A nanobody on the surface of a PrcB family protein, mutant by mutant

The surface in question is a shallow, mostly greasy patch, where the start of the target's chain runs alongside a helix. Nonpolar side chains fill much of it, and charged ones sit around them. The target is a protease complex subunit PrcB family protein from Nonlabens sp., and the binder is a nanobody, a single antibody domain that uses three loops (CDR1, CDR2 and CDR3) to make contact. Every structure and every outcome below is a model's prediction, not a measurement, so experiments could disagree.

Target sequence: MNIVKEKSMIIDTEEKLKEFYTVLNATRSPGFETPKVDFTTQSVIVVAMGQKNTGGYSVSSPRYNLEQHTYEFYYIKPLPNALVTMSMTTPGIVILANQPAQHISIRVSEK

Starting nanobody: QVQLVESGGGLVQPGRSLRLSCAASGYTLSDQTIAWYRQAPGKQRELVASIFSSGFTIYADSVKGRFTISRDNGKNTVYLQMNSLKPEDTAVYYCNVVAHDYWGQGTQVTVSS

Here is the predicted structure of the unmutated complex.
Amino acid sequence: MNIVKEKSMIIDTEEKLKEFYTVLNATRSPGFETPKVDFTTQSVIVVAMGQKNTGGYSVSSPRYNLEQHTYEFYYIKPLPNALVTMSMTTPGIVILANQPAQHISIRVSEK
Amino acid sequence: QVQLVESGGGLVQPGRSLRLSCAASGYTLSDQTIAWYRQAPGKQRELVASIFSSGFTIYADSVKGRFTISRDNGKNTVYLQMNSLKPEDTAVYYCNVVAHDYWGQGTQVTVSS
């Protein structure tokens, strides 16, 4: 049985951000420009498509839960009768958080 | 002194499985982003899968659902489990430490009936 370790990641250093964009850009042409981030006050959140092996799921815009200090994301299922669409699926969503990594967490759910 | 050694390649029939290993010496993989790349004859090297220190993984669309990257920090080794192999997966597979651009010598995978 294969183990899926992470649906999401918080990037907390410039080195890790560069590594992420190196890998991301290896899967596409043209590549994305690596953003400038102040990791003392900010962090970067990455949420990928889940374990499901078929395309069609997307990731919602986040909601930030102030009480739990948690960025909440939802997978959005395709419509039951939708035709197969070629990939609007990029590998997920990348967002800039306005908190340092140690102050936040991530929750990803199926709606 | 840093050495990455890939192993586990071979000749297999379509539909079969192989598990590749990337073992490091002179370097600790546990906090590193590790990637598998492949290069088929006449083609450019392409990313197959990557695993980050957090456990986050990325897969090329062509292998998603069939291949699984994993890490065993106790053995200082990263694995690529390759299921449902197709002739299109035929290539030399390389292990890479992303931050320092360290590469192994590669292991040949050939999928042929």

Residues are numbered straight along each chain as shown, not by an antibody scheme. In the starting design, CDR2 does most of the work: F52 rests on the target's M9, F20 and V23, F56 covers K7, S8, M9, V46 and A48, and I58 meets F20 and V23. T33 in CDR1 hydrogen-bonds to E19, while V98 in CDR3 sits against E19, T22 and V23. Each mutant below is compared with the current lead, the best design so far.

1. Q: What happens when the starting design takes S53W and T57L in CDR2 and H100K in CDR3? S53 only grazes the target's K16, and T57 and H100 have no steady contact. A: This mutant is expected to be a stronger binder and becomes the current lead. W53 now covers M9, I11, K16 and E19, and L57 reaches E6, while K100 still touches nothing steadily. The large aromatic ring probably helps by filling space that serine left open, though the three replacements were not tested apart.

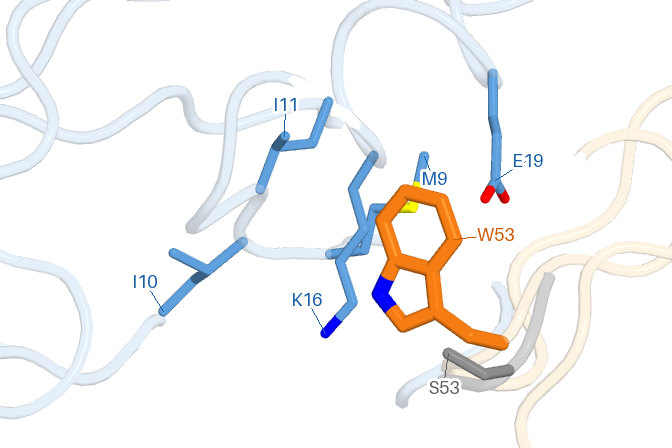
Close-up of S53W, with target residues M9, I10, I11, K16 and E19; the old side chain is gray, the new one orange and the target blue. In every panel, a dashed line is a polar contact in that particular model; a bond that most other predictions lack is treated as absent in the text.

2. Q: Can CDR2 take F52P, F56M and L57N together? F52 rests on M9, F20 and V23, F56 on K7, S8, M9, V46, A48 and P91, and L57 on E6. A: The mutant is expected to be a much weaker binder, so the current lead stays. The model finds no placement it trusts, which leaves the new contacts unknown. Losing two aromatic rings from a greasy surface is a likely cause, but the blame cannot be divided.

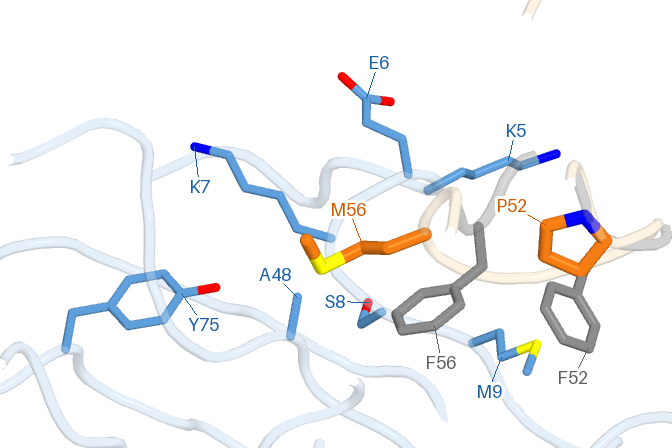
Close-up of F52P and F56M, laid onto the earlier design's pose, with target residues K5, E6, K7, S8, M9, A48 and Y75.

3. Q: What do F52Y, G55E and I58T do? F52 rests on M9, F20 and V23, G55 brushes K5 and E6, and I58 sits against V23. A: A weaker binder is expected, and the lead is unchanged. Y52 keeps all of F52's contacts, but E55 finds no steady partner and T58 merely grazes V23. The pose also shifts, and the binder's L47 loses V23. Threonine is smaller and more polar than isoleucine, which may explain the thinner contact at V23.

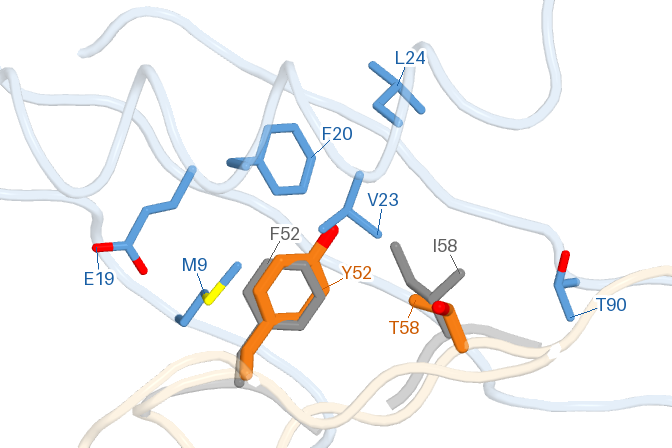
Close-up of F52Y and I58T, with target residues M9, E19, F20, V23, L24 and T90.

4. Q: How does the lead respond to S50K, S54D and I58F? S50 and I58 both sit against V23, and S54 against M9. A: The prediction is a much weaker binder, and the lead holds. No reliable pose emerges. K50 and D54 would bring charge to spots that face nonpolar V23 and M9, a plausible reason for the drop. The result says little about F58 by itself.

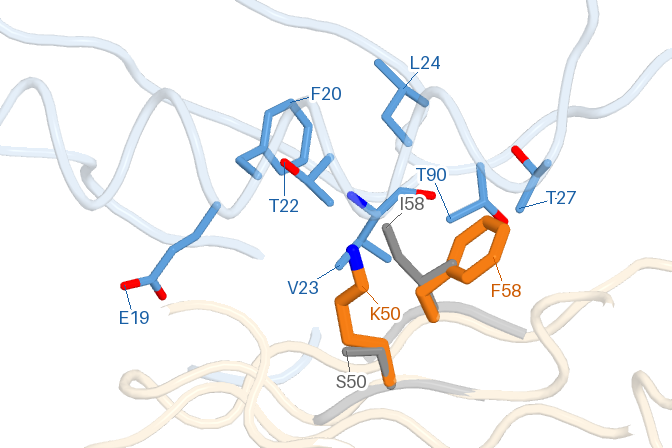
Close-up of S50K and I58F, laid onto the earlier design's pose, with target residues E19, F20, T22, V23, L24, T27 and T90.

5. Q: What if I58F comes with Y59M and A99L instead? I58 touches V23, Y59 has no steady contact, and A99 rests on E19. A: This mutant is expected to be a stronger binder, and it replaces the current lead. F58 spreads over N2, I3, V23, L24 and T27. M59 rests on V4, and its backbone hydrogen-bonds with N2. L99 covers K18, E19 and T22. As the pose shifts, F56 gains I3, and L57 gains K5 and a backbone-to-backbone hydrogen bond with V4; L47 gives up T27, F52 gives up M9 and F56 gives up A48. The larger nonpolar side chains at 58 and 99 probably help by covering more surface, but the three replacements share the credit.

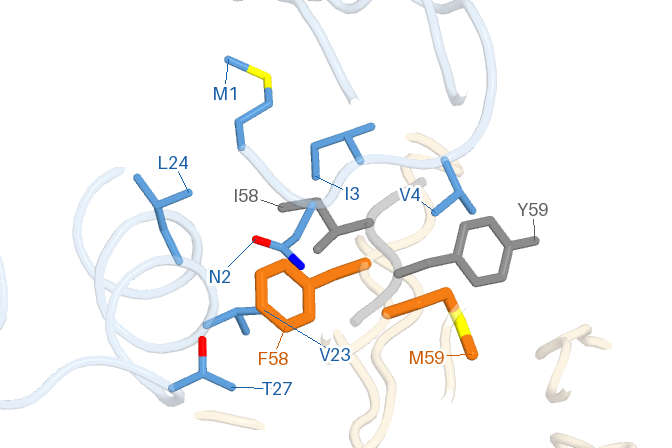
Close-up of I58F and Y59M, with target residues M1, N2, I3, V4, V23, L24 and T27.

6. Q: Does the new lead tolerate S54A, L57F and L99R? S54 rests on M9, L57 on K5 with its backbone bonded to V4, and L99 on K18, E19 and T22. A: It is expected to become a weaker binder, so the lead remains. A54 and F57 keep the old contacts. R99 forms a salt bridge with E15, but K100 loses its own salt bridge to that same residue. R99 also lies close to the target's K18, and this like charge may add to the cost.

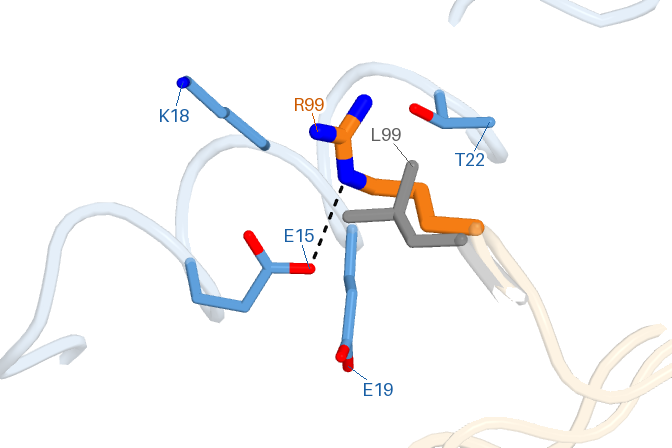
Close-up of L99R, with target residues E15, K18, E19 and T22.

7. Q: What follows from G55Y, V98S and L99I? G55 just brushes K7, V98 sits against E19, T22 and V23, and L99 covers K18, E19 and T22. A: A much weaker binder is expected, and the lead carries on. The modelled placement is too uncertain to read contacts from. Serine is smaller and more polar than valine, so it probably suits V23 less well, although the other two replacements may matter as much.

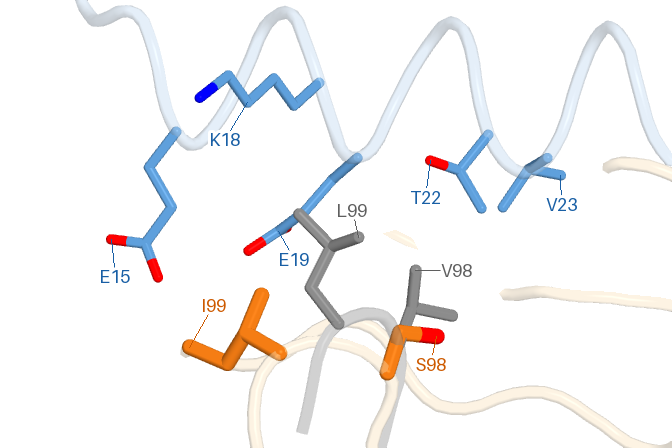
Close-up of V98S and L99I, laid onto the earlier design's pose, with target residues E15, K18, E19, T22 and V23.

8. Q: Would still larger rings help, as in G55Y, F58W and M59F? G55 brushes K7, F58 covers N2, I3, V23, L24 and T27, and M59 rests on V4 with its backbone bonded to N2. A: No: the mutant is expected to be a much weaker binder, and the lead stays put. W58 keeps only V23 and L24, F59 touches nothing steadily, and Y55 grazes E6. In the shifted pose, F56 trades I3 for A48, and L57 loses both V4 and K5. The added bulk may not fit without giving up contacts along the start of the target chain.

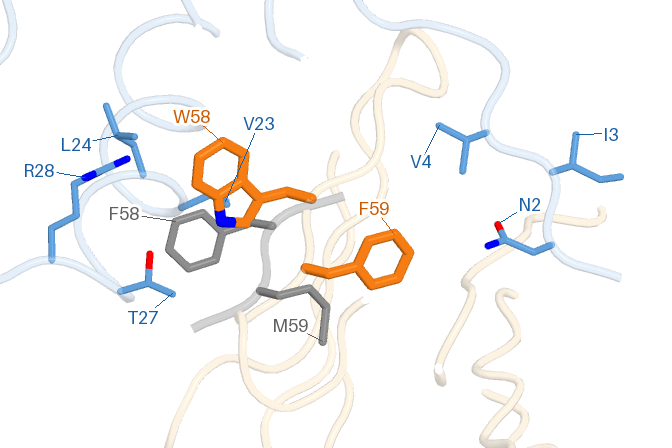
Close-up of F58W and M59F, with target residues N2, I3, V4, V23, L24, T27 and R28.

9. Q: What do T33Y, S50W and G55D do to the lead? T33 hydrogen-bonds to E19 and rests on it, S50 sits against V23, and G55 brushes K7. A: The mutant is predicted to bind much more weakly, and the lead is kept. The model does not commit to a position for it. Two small residues become bulky aromatic ones here, and a lack of room is one possible reason.

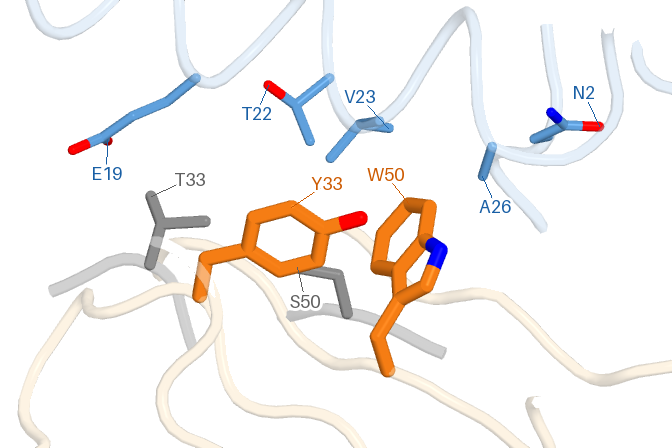
Close-up of T33Y and S50W, with target residues N2, E19, T22, V23 and A26.

10. Q: And S54W, L57W and F58H? S54 rests on M9, L57 on K5 with its backbone bonded to V4, and F58 on N2, I3, V23, L24 and T27. A: This one, too, is expected to be a much weaker binder, and the lead stands. W54 does gain F20 beside M9, but W57 only skims I3, V4 and Q51, and H58 keeps V23 alone. The pose moves, and F56 picks up A48 while losing I3, S8 and M9. Histidine is more polar than phenylalanine, which probably suits this greasy spot less.

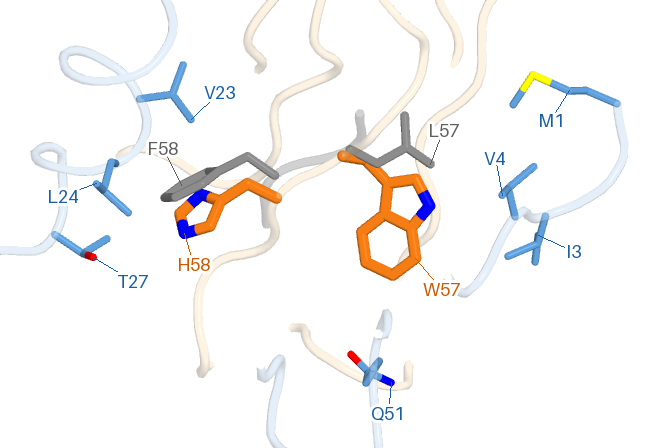
Close-up of L57W and F58H, with target residues M1, I3, V4, V23, L24, T27 and Q51.

11. Q: Can smaller side chains serve, with F52L, W53S and F58I? F52 rests on F20 and V23, W53 on M9, I11 and K16, and F58 on N2, I3, V23, L24 and T27. A: The result is expected to be a weaker binder, and the lead does not change. L52 keeps both contacts and I58 loses only T27, but S53 just grazes K16 and E19. F56 gains F20 and K64 gains a hydrogen bond to N2, while M59 and D61 each lose one to N2. The clearest loss is the tryptophan's broad cover, which serine is too small to provide.

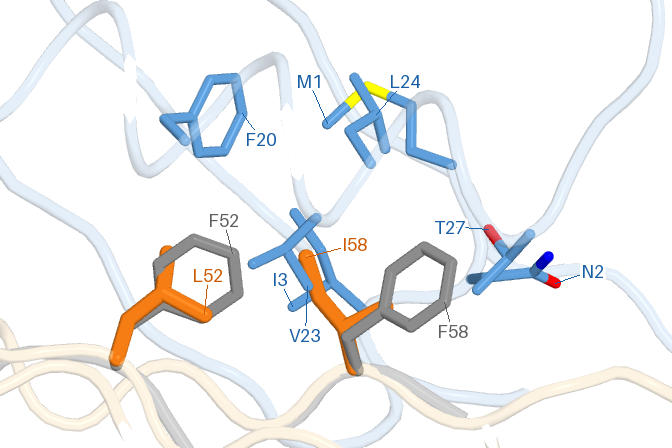
Close-up of F52L and F58I, with target residues M1, N2, I3, F20, V23, L24 and T27.

12. Q: What about T33S, F58I and M59Y? T33 hydrogen-bonds to E19 and rests on it, F58 covers N2, I3, V23, L24 and T27, and M59 rests on V4 with its backbone bonded to N2. A: A weaker binder is expected, leaving the lead in place. S33 keeps the hydrogen bond, but I58 holds only V23 and Y59 skims T27 and T89. With the pose shifted, F52 gains M9, and F56 gains A48 and a backbone bond with K5 but loses I3; L57 loses V4 and K5. Isoleucine's smaller size may account for part of this.

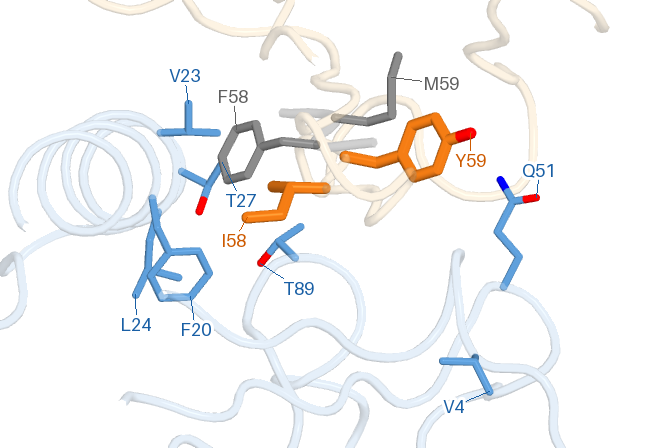
Close-up of F58I and M59Y, with target residues V4, F20, V23, L24, T27, Q51 and T89.

13. Q: How do S50G, F58P and V98E fare? S50 sits against V23, F58 against N2, I3, V23, L24 and T27, and V98 against E19, T22 and V23. A: They are expected to give a much weaker binder, and the lead is retained. The complex has no dependable modelled pose. E98 would put a negative charge near the target's own E19, a likely penalty, though losing the ring at 58 could weigh as much.

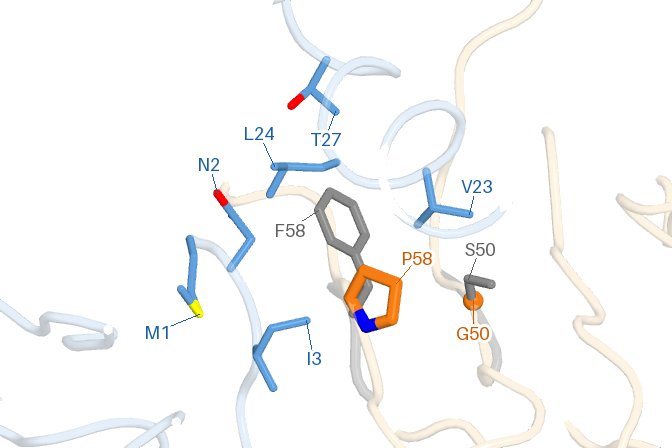
Close-up of S50G and F58P, laid onto the earlier design's pose, with target residues M1, N2, I3, V23, L24 and T27.

14. Q: Is there room for S54P, F56Y and L99F? S54 rests on M9, F56 on I3, K7, S8, M9 and V46, and L99 on K18, E19 and T22. A: The mutant is expected to be a much weaker binder, so the lead persists. Again the placement is unresolved. Tyrosine adds a polar hydroxyl where phenylalanine meets several nonpolar residues, which may hurt, but the contacts cannot confirm it.

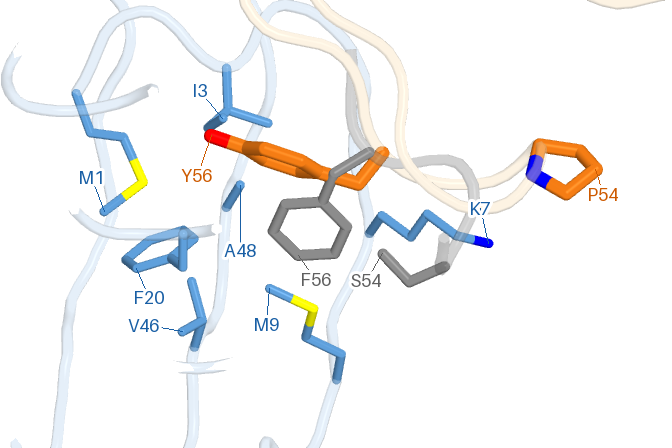
Close-up of S54P and F56Y, laid onto the earlier design's pose, with target residues M1, I3, K7, M9, F20, V46 and A48.

15. Q: What changes with L57F, F58R and L99F? L57 rests on K5 with its backbone bonded to V4, F58 covers N2, I3, V23, L24 and T27, and L99 covers K18, E19 and T22. A: Predicted binding falls sharply, to a much weaker binder, and the lead is untouched. No trustworthy pose comes out. Arginine's positive charge is a poor match for I3, V23 and L24, so R58 is a reasonable suspect.

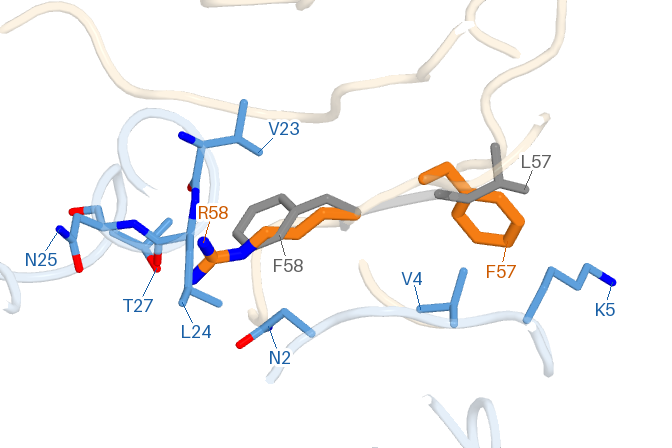
Close-up of L57F and F58R, laid onto the earlier design's pose, with target residues N2, V4, K5, V23, L24, N25 and T27.

16. Q: Do G55H, F56L and F58K fit? G55 brushes K7, F56 covers I3, K7, S8, M9 and V46, and F58 covers N2, I3, V23, L24 and T27. A: A much weaker binder is expected, and the lead survives. The model is unsure where this mutant sits. Two rings disappear at once, and one gives way to a charged lysine, which probably suits the greasy patch badly.

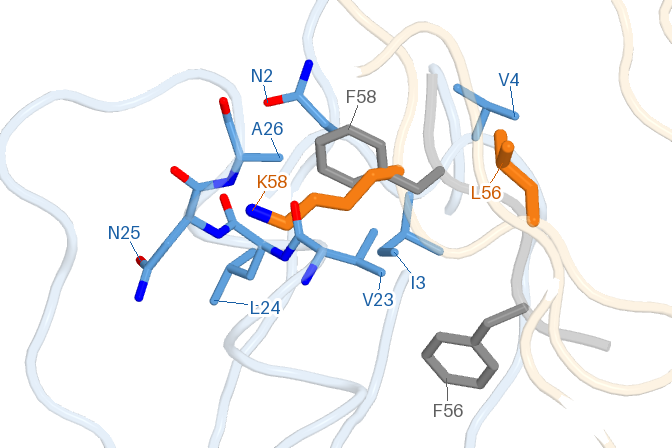
Close-up of F56L and F58K, laid onto the earlier design's pose, with target residues N2, I3, V4, V23, L24, N25 and A26.

17. Q: What if S50P, G55D and F56V are combined? S50 sits against V23, G55 brushes K7, and F56 covers I3, K7, S8, M9 and V46. A: This is expected to be a much weaker binder, and the lead continues. P50 keeps V23 and D55 grazes E6, but V56 reaches only E6, S8 and M9. The pose shifts: F52 gains M9, F58 swaps N2 and I3 for F20 and A48, and L57 loses its backbone bond with V4. Valine is probably too small to replace the phenylalanine.

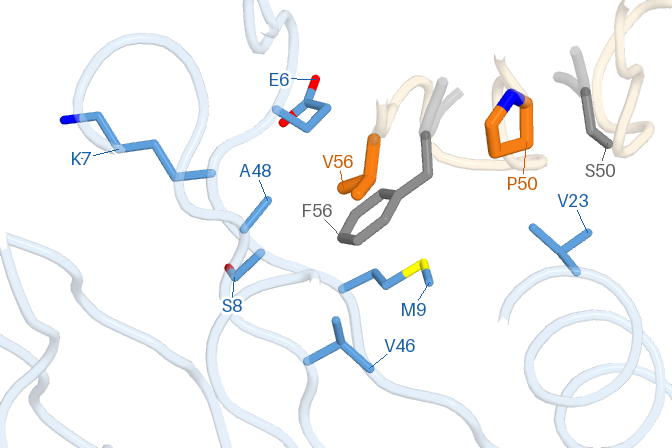
Close-up of S50P and F56V, with target residues E6, K7, S8, M9, V23, V46 and A48.

18. Q: Finally, what do S50V, F52L and L57P do? S50 sits against V23, F52 against F20 and V23, and L57 against K5 with its backbone bonded to V4. A: The mutant is expected to be a much weaker binder, and the lead is not replaced. V50 keeps V23 and L52 even adds M9, yet P57 has no steady contact. W53 gains E19, F56 trades I3 for A48, and F58 loses N2 and I3. Proline's backbone is less able to hydrogen-bond, which may be why the link to V4 goes.

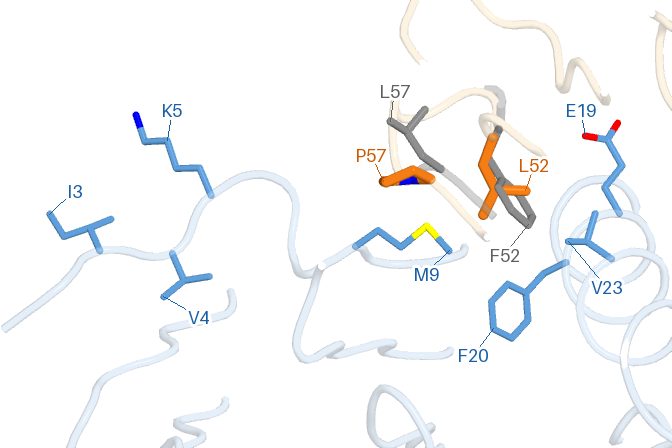
Close-up of F52L and L57P, with target residues I3, V4, K5, M9, E19, F20 and V23.

The best design overall is therefore the fifth mutant, which carries S53W, T57L, I58F, Y59M, A99L and H100K. It is expected to be a much stronger binder than the starting nanobody, and its modelled interface is a confident one.

Final nanobody: QVQLVESGGGLVQPGRSLRLSCAASGYTLSDQTIAWYRQAPGKQRELVASIFWSGFLFMADSVKGRFTISRDNGKNTVYLQMNSLKPEDTAVYYCNVVLKDYWGQGTQVTVSS

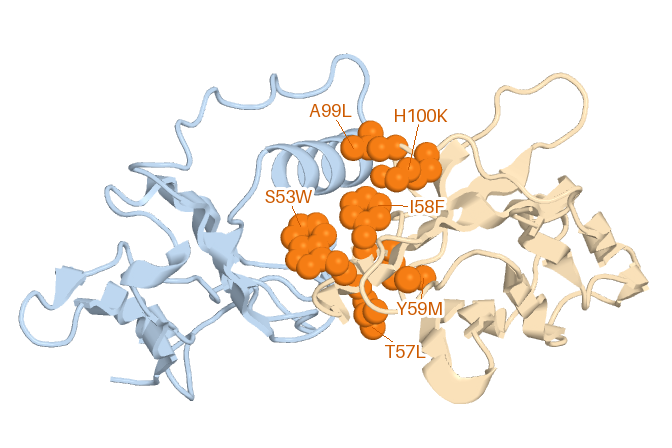
The whole final complex, with the target in pale blue, the binder in pale orange and the side chains that differ from the start as orange spheres.

What does this target want from a binder? The predictions favor a CDR2 rich in large nonpolar side chains. Phenylalanine at 58 looks best suited to the patch formed by N2, I3, V23, L24 and T27: isoleucine, tryptophan, histidine, proline, lysine and arginine all appear in weaker mutants, always with other replacements. Phenylalanine at 56 is similarly favored over methionine, tyrosine, leucine and valine. At 52, tyrosine and leucine can keep the contacts, yet no mutant carrying them improves on its lead. Tryptophan at 53 is favored for its cover over M9, I11 and K16.

Beside these, L57 and M59 matter partly through their backbones, which bond with V4 and N2, so proline at 57 looks risky. In CDR3, the predictions favor nonpolar V98 and L99 against the helix, with K100 paired to E15; extra positive charge near K18 and negative charge near E19 are best avoided. T33 is worth keeping for its contact with E19. At 50, 54 and 55, no replacement tried appears in a better design, so the small serines and glycine are the safer choice. Because the replacements came in threes, these are leanings to test one at a time, not settled rules.